Fitting a minibinder to a PIN domain-containing protein

This site on a PIN domain-containing protein poses a problem of mixed chemistry. Leucines, a proline and aromatic rings share the surface with polar amides and charged groups of both signs, spread over helices and loops. A binder has to cover the greasy parts without cutting the polar ones off from water and leaving them unpaired.

The target sequence: MKLDISYKPNYFLYAQLIIRHIENYVSKHPDAENAIFDLRDIYELFRQDKASSTTNLDGILNIADEYKVETLNGDKKLISKYAINVADNSLLIDFDPDALQAIKAGKKIIVPDATITE

The starting binder, 70 residues with two helices: HLSEEEREILQEFIQSARIIYREFEDFFQDEGAASSGESRAERERYLEFLIQLLRNFLRQFAAFLRALQQ

In silico complex, binder last:
């Protein structure tokens, strides 16, 4: 059998859940230009215990990194930079300032087109 | 009979379906948005997000089913 799916089913869903988590964070912290999330909280979005999980967070963030927002300066990636800090058990995310401003102004997040090209 | 790979992929779809169901359940029971009283637009955005989750899931599942028919 040959599957022609642009993203793993679980990873695409998990990326959408991370993006929603970011949206909620930005809504509750309107002055934030970045976030630091506990990895255990991230894996809870996936209904998984971080310590026993085989889920590859890098693969999920690679998908989440493709999410964009329409801004006055064109479409901008919501996540400008991210890093997983294993020692601190944390995910560090820098947001694009134009994308943040657009979200606060009510612009919608654009889902990656890769699933549409099947 | 499904192959081992096909069973693993199906299990991923089942897990995804369970998560999507929980998200819709949380949406209809979300007292936080109702308690704020400010968030009709935000609630509409949540619903649009959930519909997009479901739509994307259905697209991927349909592609999987088509692959199984070959």
């Amino acid at each position: 059998m040959k599957l022609d799916i642009s993203y793993k089913p679980n990873y695409f869903l998990y990326a959408q859940l991370i993006i929603r988590h970011i949206e909620n964070y930005v809504s509750k912290h309107p002055d934030a230009e970045n976030a630091i999330f506990d990895l255990r909280d991230i894996y809870e979005l996936f209904r998984q215990d971080k310590a026993s999980s085989t889920t590859n967070l890098d693969g999920i963030l690679n998908i989440a990194d493709e999410y964009k927002v329409e801004t006055l300066n064109g479409d901008k990636k919501l996540i400008s930079k991210y890093a997983i800090n294993v020692a601190d058990n944390s995910l560090l995310i820098d947001f694009d300032p134009d994308a943040l401003q657009a979200i606060k102004a009510g612009k919608k997040i654009i889902v990656p087109d890769a699933t549409i090209t099947e | 009979h499904l192959s081992e790979e096909e069973r693993e992929i199906l299990q991923e779809f089942i897990q995804s379906a369970r998560i999507i169901y929980r998200e819709f359940e949380d949406f209809f029971q979300d007292e936080g948005a109702a308690s704020s009283g400010e968030s009709r637009a935000e609630r509409e955005r949540y619903l649009e997000f959930l519909i997009q989750l479901l739509r994307n899931f259905l697209r991927q599942f349909a592609a999987f089913l088509r692959a199984l028919q070959q």

All structures here, and every verdict on whether binding rises, falls or holds, are computed rather than measured. Each design adds substitutions to the reference, meaning the best binder so far, and is compared with it. The starting binder is the first reference.

1. F13L+R59A changes a residue on each binder helix. Phe13 rests against the target's Pro9, while Arg59 only grazes the target's Glu118. Predicted binding is about the same, so the reference stays. Leu13 still meets Pro9 and Ala59 brushes target Thr115, although binder Phe64 loses target Met1. A smaller hydrophobic side chain seems able to cover the proline.

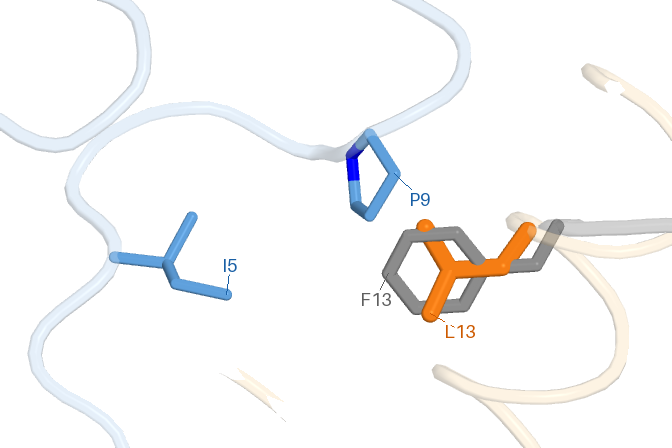
F13L beside target Ile5 and Pro9, with the old side chain in gray, the new one in orange and target residues in blue. Only one of the repeated predictions is pictured each time, with dashes for its possible hydrogen bonds; the text counts only contacts that most of the models share.

2. Y46E+R59K alters the second helix, where Tyr46 lies against the target's Arg20 and Arg59 skims its Glu118. Predicted binding is far stronger, and this design becomes the reference. Glu46 forms a salt bridge with Arg20, and Lys59 forms one with target Asp113 while leaning on Thr115. Binder Gln60 also gains a hydrogen bond to the backbone of target Ala114. Pairing opposite charges probably drives the gain, though neither substitution can be credited alone.

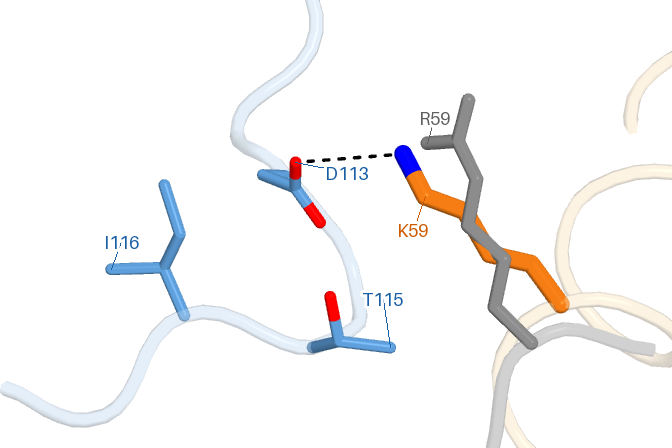
R59K with target Asp113, Thr115 and Ile116.

3. E12Q+A33T moves to the first helix. Glu12 lies along the target's Lys8, Pro9 and Asn10, making a salt bridge with the lysine, while Ala33 has no lasting target contact. Predicted binding hardly changes, and the pair is not kept. Gln12 retains Pro9 and Asn10 but gives up Lys8, and Thr33 stays clear of the target. The salt bridge appears dispensable, perhaps because water competes well for these charges.

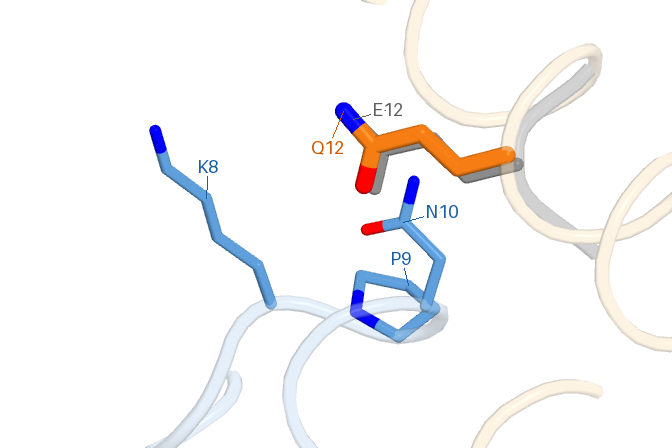
E12Q with target Lys8, Pro9 and Asn10.

4. E23D+L53F shortens an acid and enlarges a hydrophobic residue. The binder's Glu23 forms salt bridges with target Arg20 and Arg47, and its Leu53 sits against target Leu13 and Gln16. The result is far weaker predicted binding, and the reference stands. The binder cannot be placed reliably, so its new contacts are unknown. Aspartate may fall short of the arginines, the ring may crowd the target helix, or both.

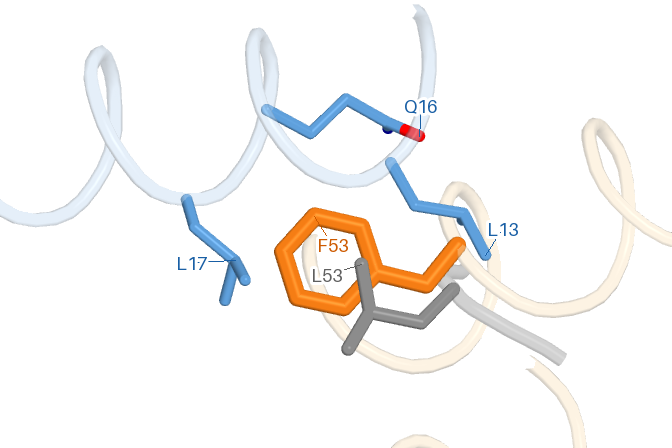
L53F with target Leu13, Gln16 and Leu17.

5. L53F+N56S again replaces the leucine facing target Leu13 and Gln16, this time along with binder Asn56, which touches target Phe12. Predicted binding is much weaker and the design is dropped. Once more there is no trustworthy model of the complex. Phe53 is common to both setbacks, which suggests that the space is too tight for a ring, although it is never tested alone.

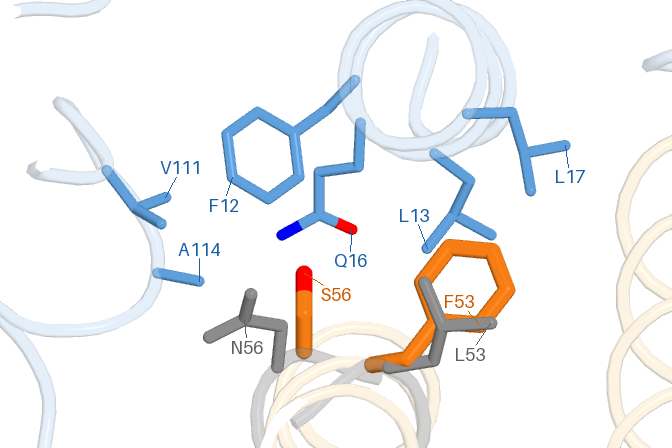
L53F+N56S with target Phe12, Leu13, Gln16, Leu17, Val111 and Ala114.

6. E12Q+E31L removes two acids from the first helix. Glu12 pairs with target Lys8 and touches Pro9 and Asn10, whereas Glu31 has no regular partner on the target. Predicted binding is stronger, and both substitutions enter the reference. As in design 3, Gln12 keeps Pro9 and Asn10, and Leu31 makes no persistent contact. Since E12Q brings no gain alongside A33T, Leu31 or the combination may matter, but the contacts do not explain how.

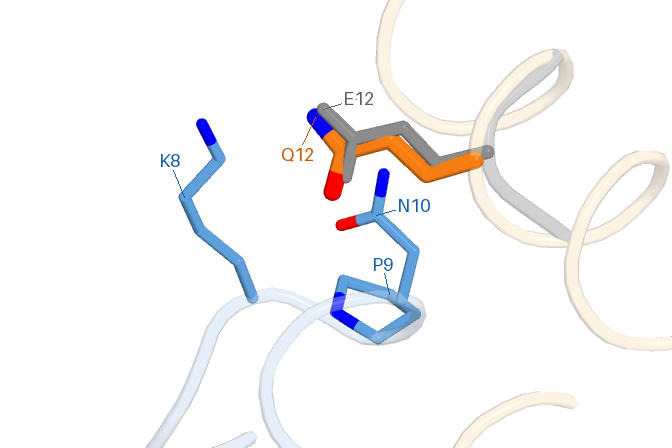
E12Q beside the target's Lys8, Pro9 and Asn10.

7. R22G+S35E replaces binder Arg22, which just reaches the target's Arg47, and Ser35, a binder loop residue off the interface. With predicted binding essentially level, the reference is retained. Gly22 remains at the edge of Arg47, and Glu35 finds no partner. Removing a positive charge near another might help while glycine costs some helix stability, or the position may simply matter little.

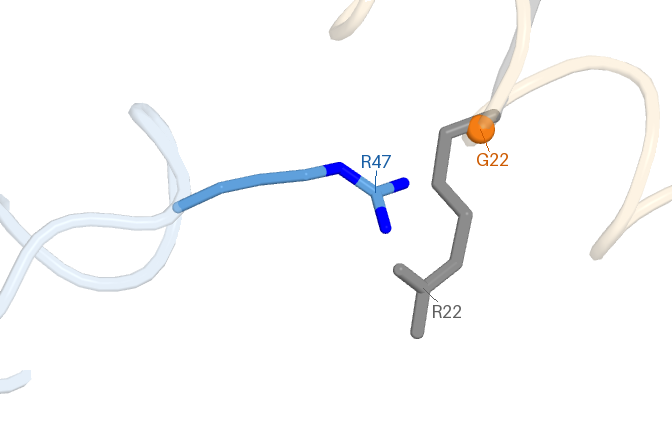
R22G with target Arg47.

8. E5Y+F64D concerns the binder residues facing the start of the target chain. Glu5 lightly brushes target Met1, and Phe64 nestles against Met1 and Leu3. Predicted binding becomes far weaker, so neither is kept. Tyr5 only grazes Leu3, and Asp64 has just glancing contact with target Tyr7 and Pro9. Binder Glu6, Ile9 and Asn56 also lose target Met1, Leu3 and Phe12, respectively. A charge in place of the ring plausibly breaks up a hydrophobic cluster, though Tyr5 may contribute.

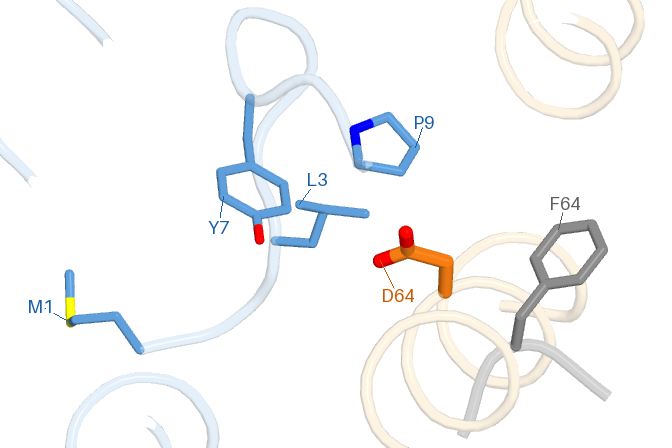
F64D with target Met1, Leu3, Tyr7 and Pro9.

9. R22G+L47F revisits Arg22, on the fringe of target Arg47, and changes binder Leu47, which does not engage the target. There is no appreciable shift in predicted binding, and the reference holds. Gly22 is still marginal and Phe47 adds no contact, so the larger side chain is probably tolerated because it lies outside the interface.

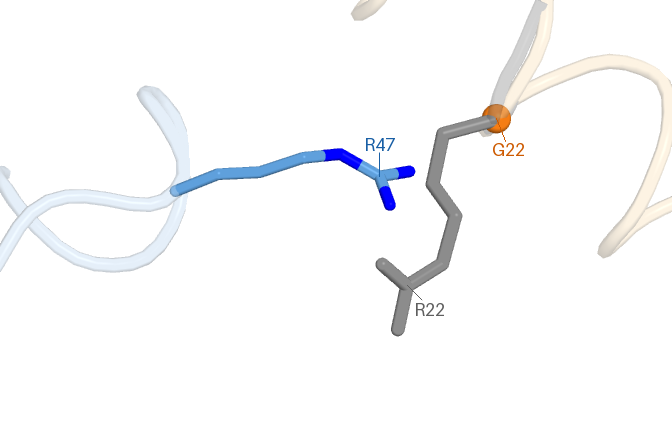
R22G beside the target's Arg47.

10. R22G+Q29A couples the same substitution near target Arg47 with one at binder Gln29, which lacks a stable target contact. Predicted binding again comes out similar, leaving the reference in place. Gly22 skims Arg47 and Ala29 stays unengaged. A salt bridge appears between binder Glu48 and target Lys108 without evident benefit. Taken together, the R22G designs suggest that Arg22 contributes little.

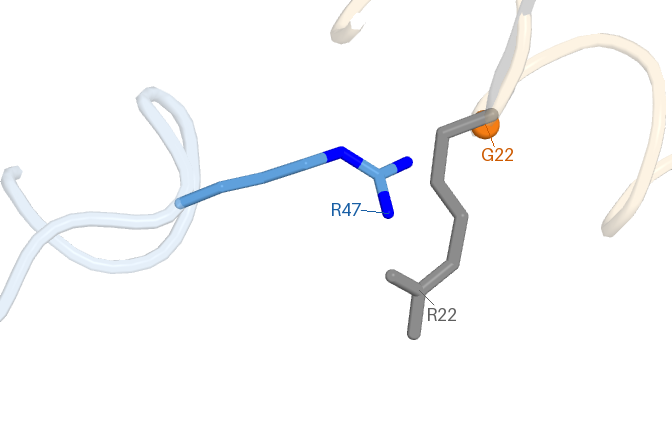
R22G shown with Arg47 of the target.

11. E23R+N56Y reverses the charge of binder Glu23, the partner of target Arg20 and Arg47, and enlarges Asn56, next to target Phe12. Predicted binding is far weaker, and the design is set aside. Arg23 now lies against target Leu17 and hydrogen bonds to the Leu45 backbone, while Tyr56 meets target Phe12 and Val111. Binder Arg45 pairs with the target's own Glu23 but comes close to its Arg20, and binder Glu6, Ile9 and Gln60 lose target Met1, Leu3 and Ile5. Trading salt bridges for repulsion is a likely cause, though the tyrosine's bulk could also shift the binder.

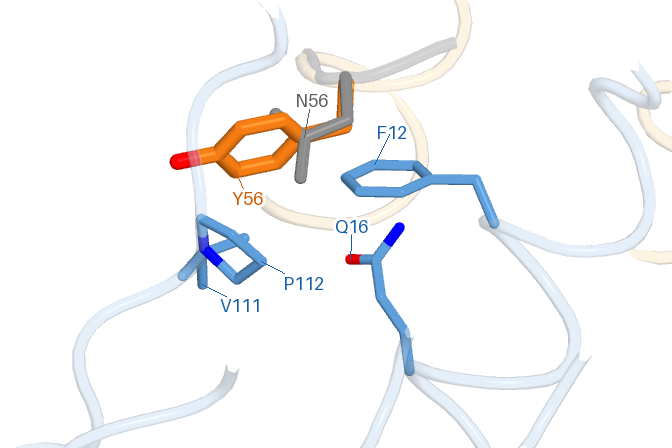
N56Y with target Phe12, Gln16, Val111 and Pro112.

12. D26F+R66Y introduces two aromatic rings. In the reference, binder Asp26 forms a salt bridge with target Arg47, and binder Arg66 makes no sustained contact. The pair gives much weaker predicted binding and is not carried forward. Phe26 rests on Arg47 but cannot balance its charge, and Tyr66 remains off the target. Binder Gln60 and Ala67 lose target Ile5 and Met1, although binder Glu48 picks up target Lys108. The missing acid is the simplest explanation, but an indirect effect of Tyr66 is possible.

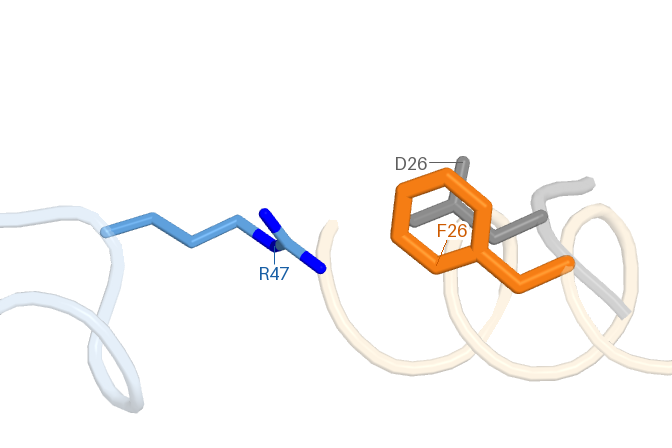
D26F with target Arg47.

13. E6F+F49Y changes binder Glu6, which leans on target Met1, and adds a hydroxyl to Phe49, which covers target Gln16, Leu17 and Arg20. Predicted binding weakens sharply, so the reference remains. Phe6 makes no lasting contact. Tyr49 stays against Arg20 and hydrogen bonds to the backbone of Gln16 and Leu17, while binder Gln60 gains target Phe12 but loses Ile5 and its bond to the Tyr7 backbone. The new bonds may not repay the cost of burying a hydroxyl, and losing the Met1 contact could also count.

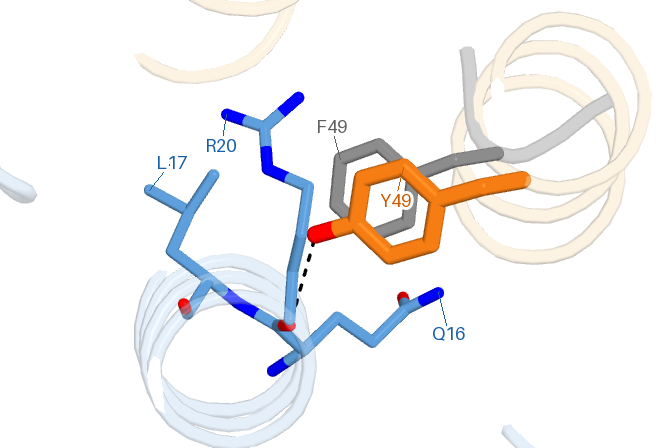
F49Y with target Gln16, Leu17 and Arg20.

14. Q52E+Q69A replaces two glutamines on the second helix. Gln52 sits at the margin of target Gln16 and Val111, and Gln69 is away from the interface. Predicted binding is roughly unchanged, and the reference stays. Glu52 keeps only a faint contact with Gln16, and Ala69 has no steady one. Position 52 probably sees enough water to accommodate a charge.

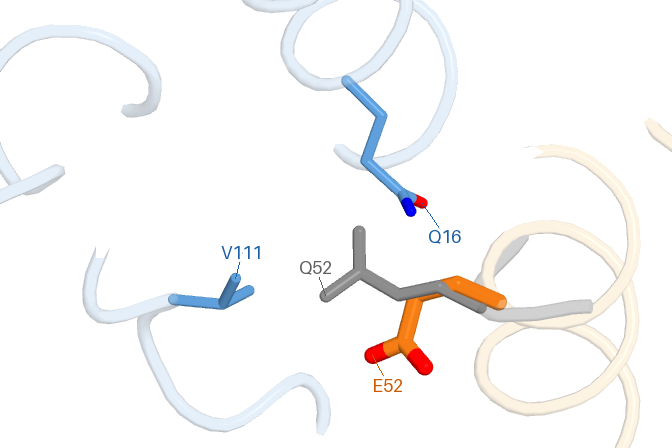
Q52E with target Gln16 and Val111.

15. S16L+E23W adds hydrophobic bulk to the first helix. Ser16 lies just within reach of target Pro9, Asn10 and Leu13, and Glu23 bridges target Arg20 and Arg47. Far weaker predicted binding follows, and the design is discarded. No dependable arrangement of the complex emerges. Every design that replaces binder Glu23 fares poorly, consistent with a need for both its charge and its length, but each carries another substitution, and here Leu16 may cause crowding.

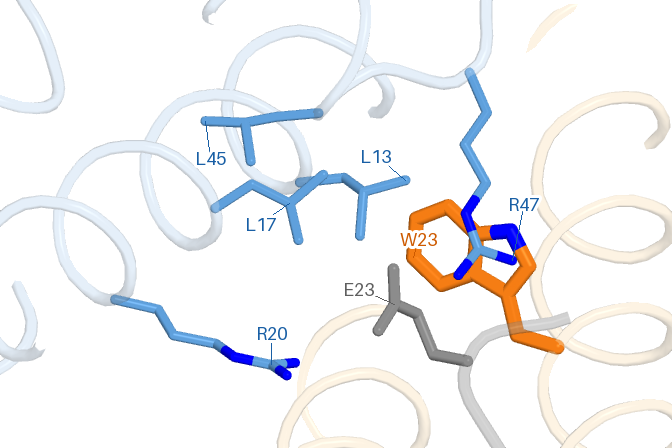
E23W with target Leu13, Leu17, Arg20, Leu45 and Arg47.

16. E6D+Q52F shortens binder Glu6, which touches target Met1, and puts a ring in place of Gln52, at the rim of target Gln16 and Val111. Predicted binding is far weaker, and neither substitution is adopted. Asp6 still reaches Met1, and Phe52 makes fuller contact with Gln16 and Val111. However, binder Gln60 loses target Ile5 and its hydrogen bonds to the backbone of Tyr7 and Ala114. The ring may nudge the second helix out of position, although the shorter acid cannot be excluded.

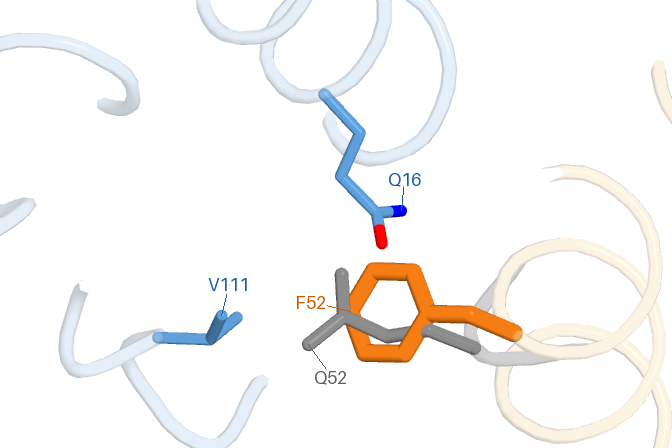
Q52F with target Gln16 and Val111.

The best binder overall is design 6, which carries E12Q+E31L+Y46E+R59K. Its predicted binding is far stronger than that of the starting binder, and its interface is modelled with confidence.

Its sequence: HLSEEEREILQQFIQSARIIYREFEDFFQDLGAASSGESRAERERELEFLIQLLRNFLKQFAAFLRALQQ

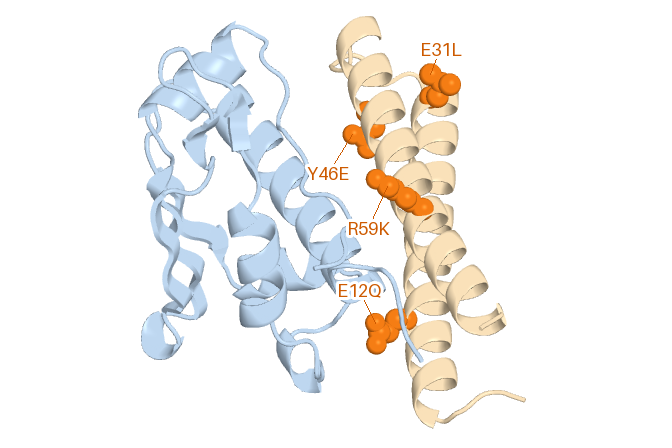
The whole final complex, with the target in pale blue, the binder in pale orange and the side chains that differ from the start as orange spheres.

What does this target want from a binder? The predictions favor matched charges: acids at binder positions 23, 26 and 46 facing target Arg20 and Arg47, and a lysine at 59 facing target Asp113. They also favor well-fitted hydrophobic side chains, with binder Ile19, Ile20, Phe49 and Leu53 along the target helix bearing Leu13 and Leu17, and binder Ile9, Phe64, Ala67 and Leu68 around target Met1 and Leu3. Among the binder's polar residues, Gln15 bonds to target Asn10, Asn56 rests on target Phe12, and Gln60 links the target's loops through the backbone of Tyr7 and Ala114.

Binder positions 12, 13 and 22 tolerate the substitutions tried. Because substitutions come in pairs, the warnings are inferences, but the predictions favor keeping Glu6 and the acids opposite the arginines, and avoiding a charge at 64, a hydroxyl at 49 and rings at 52, 53 or 56.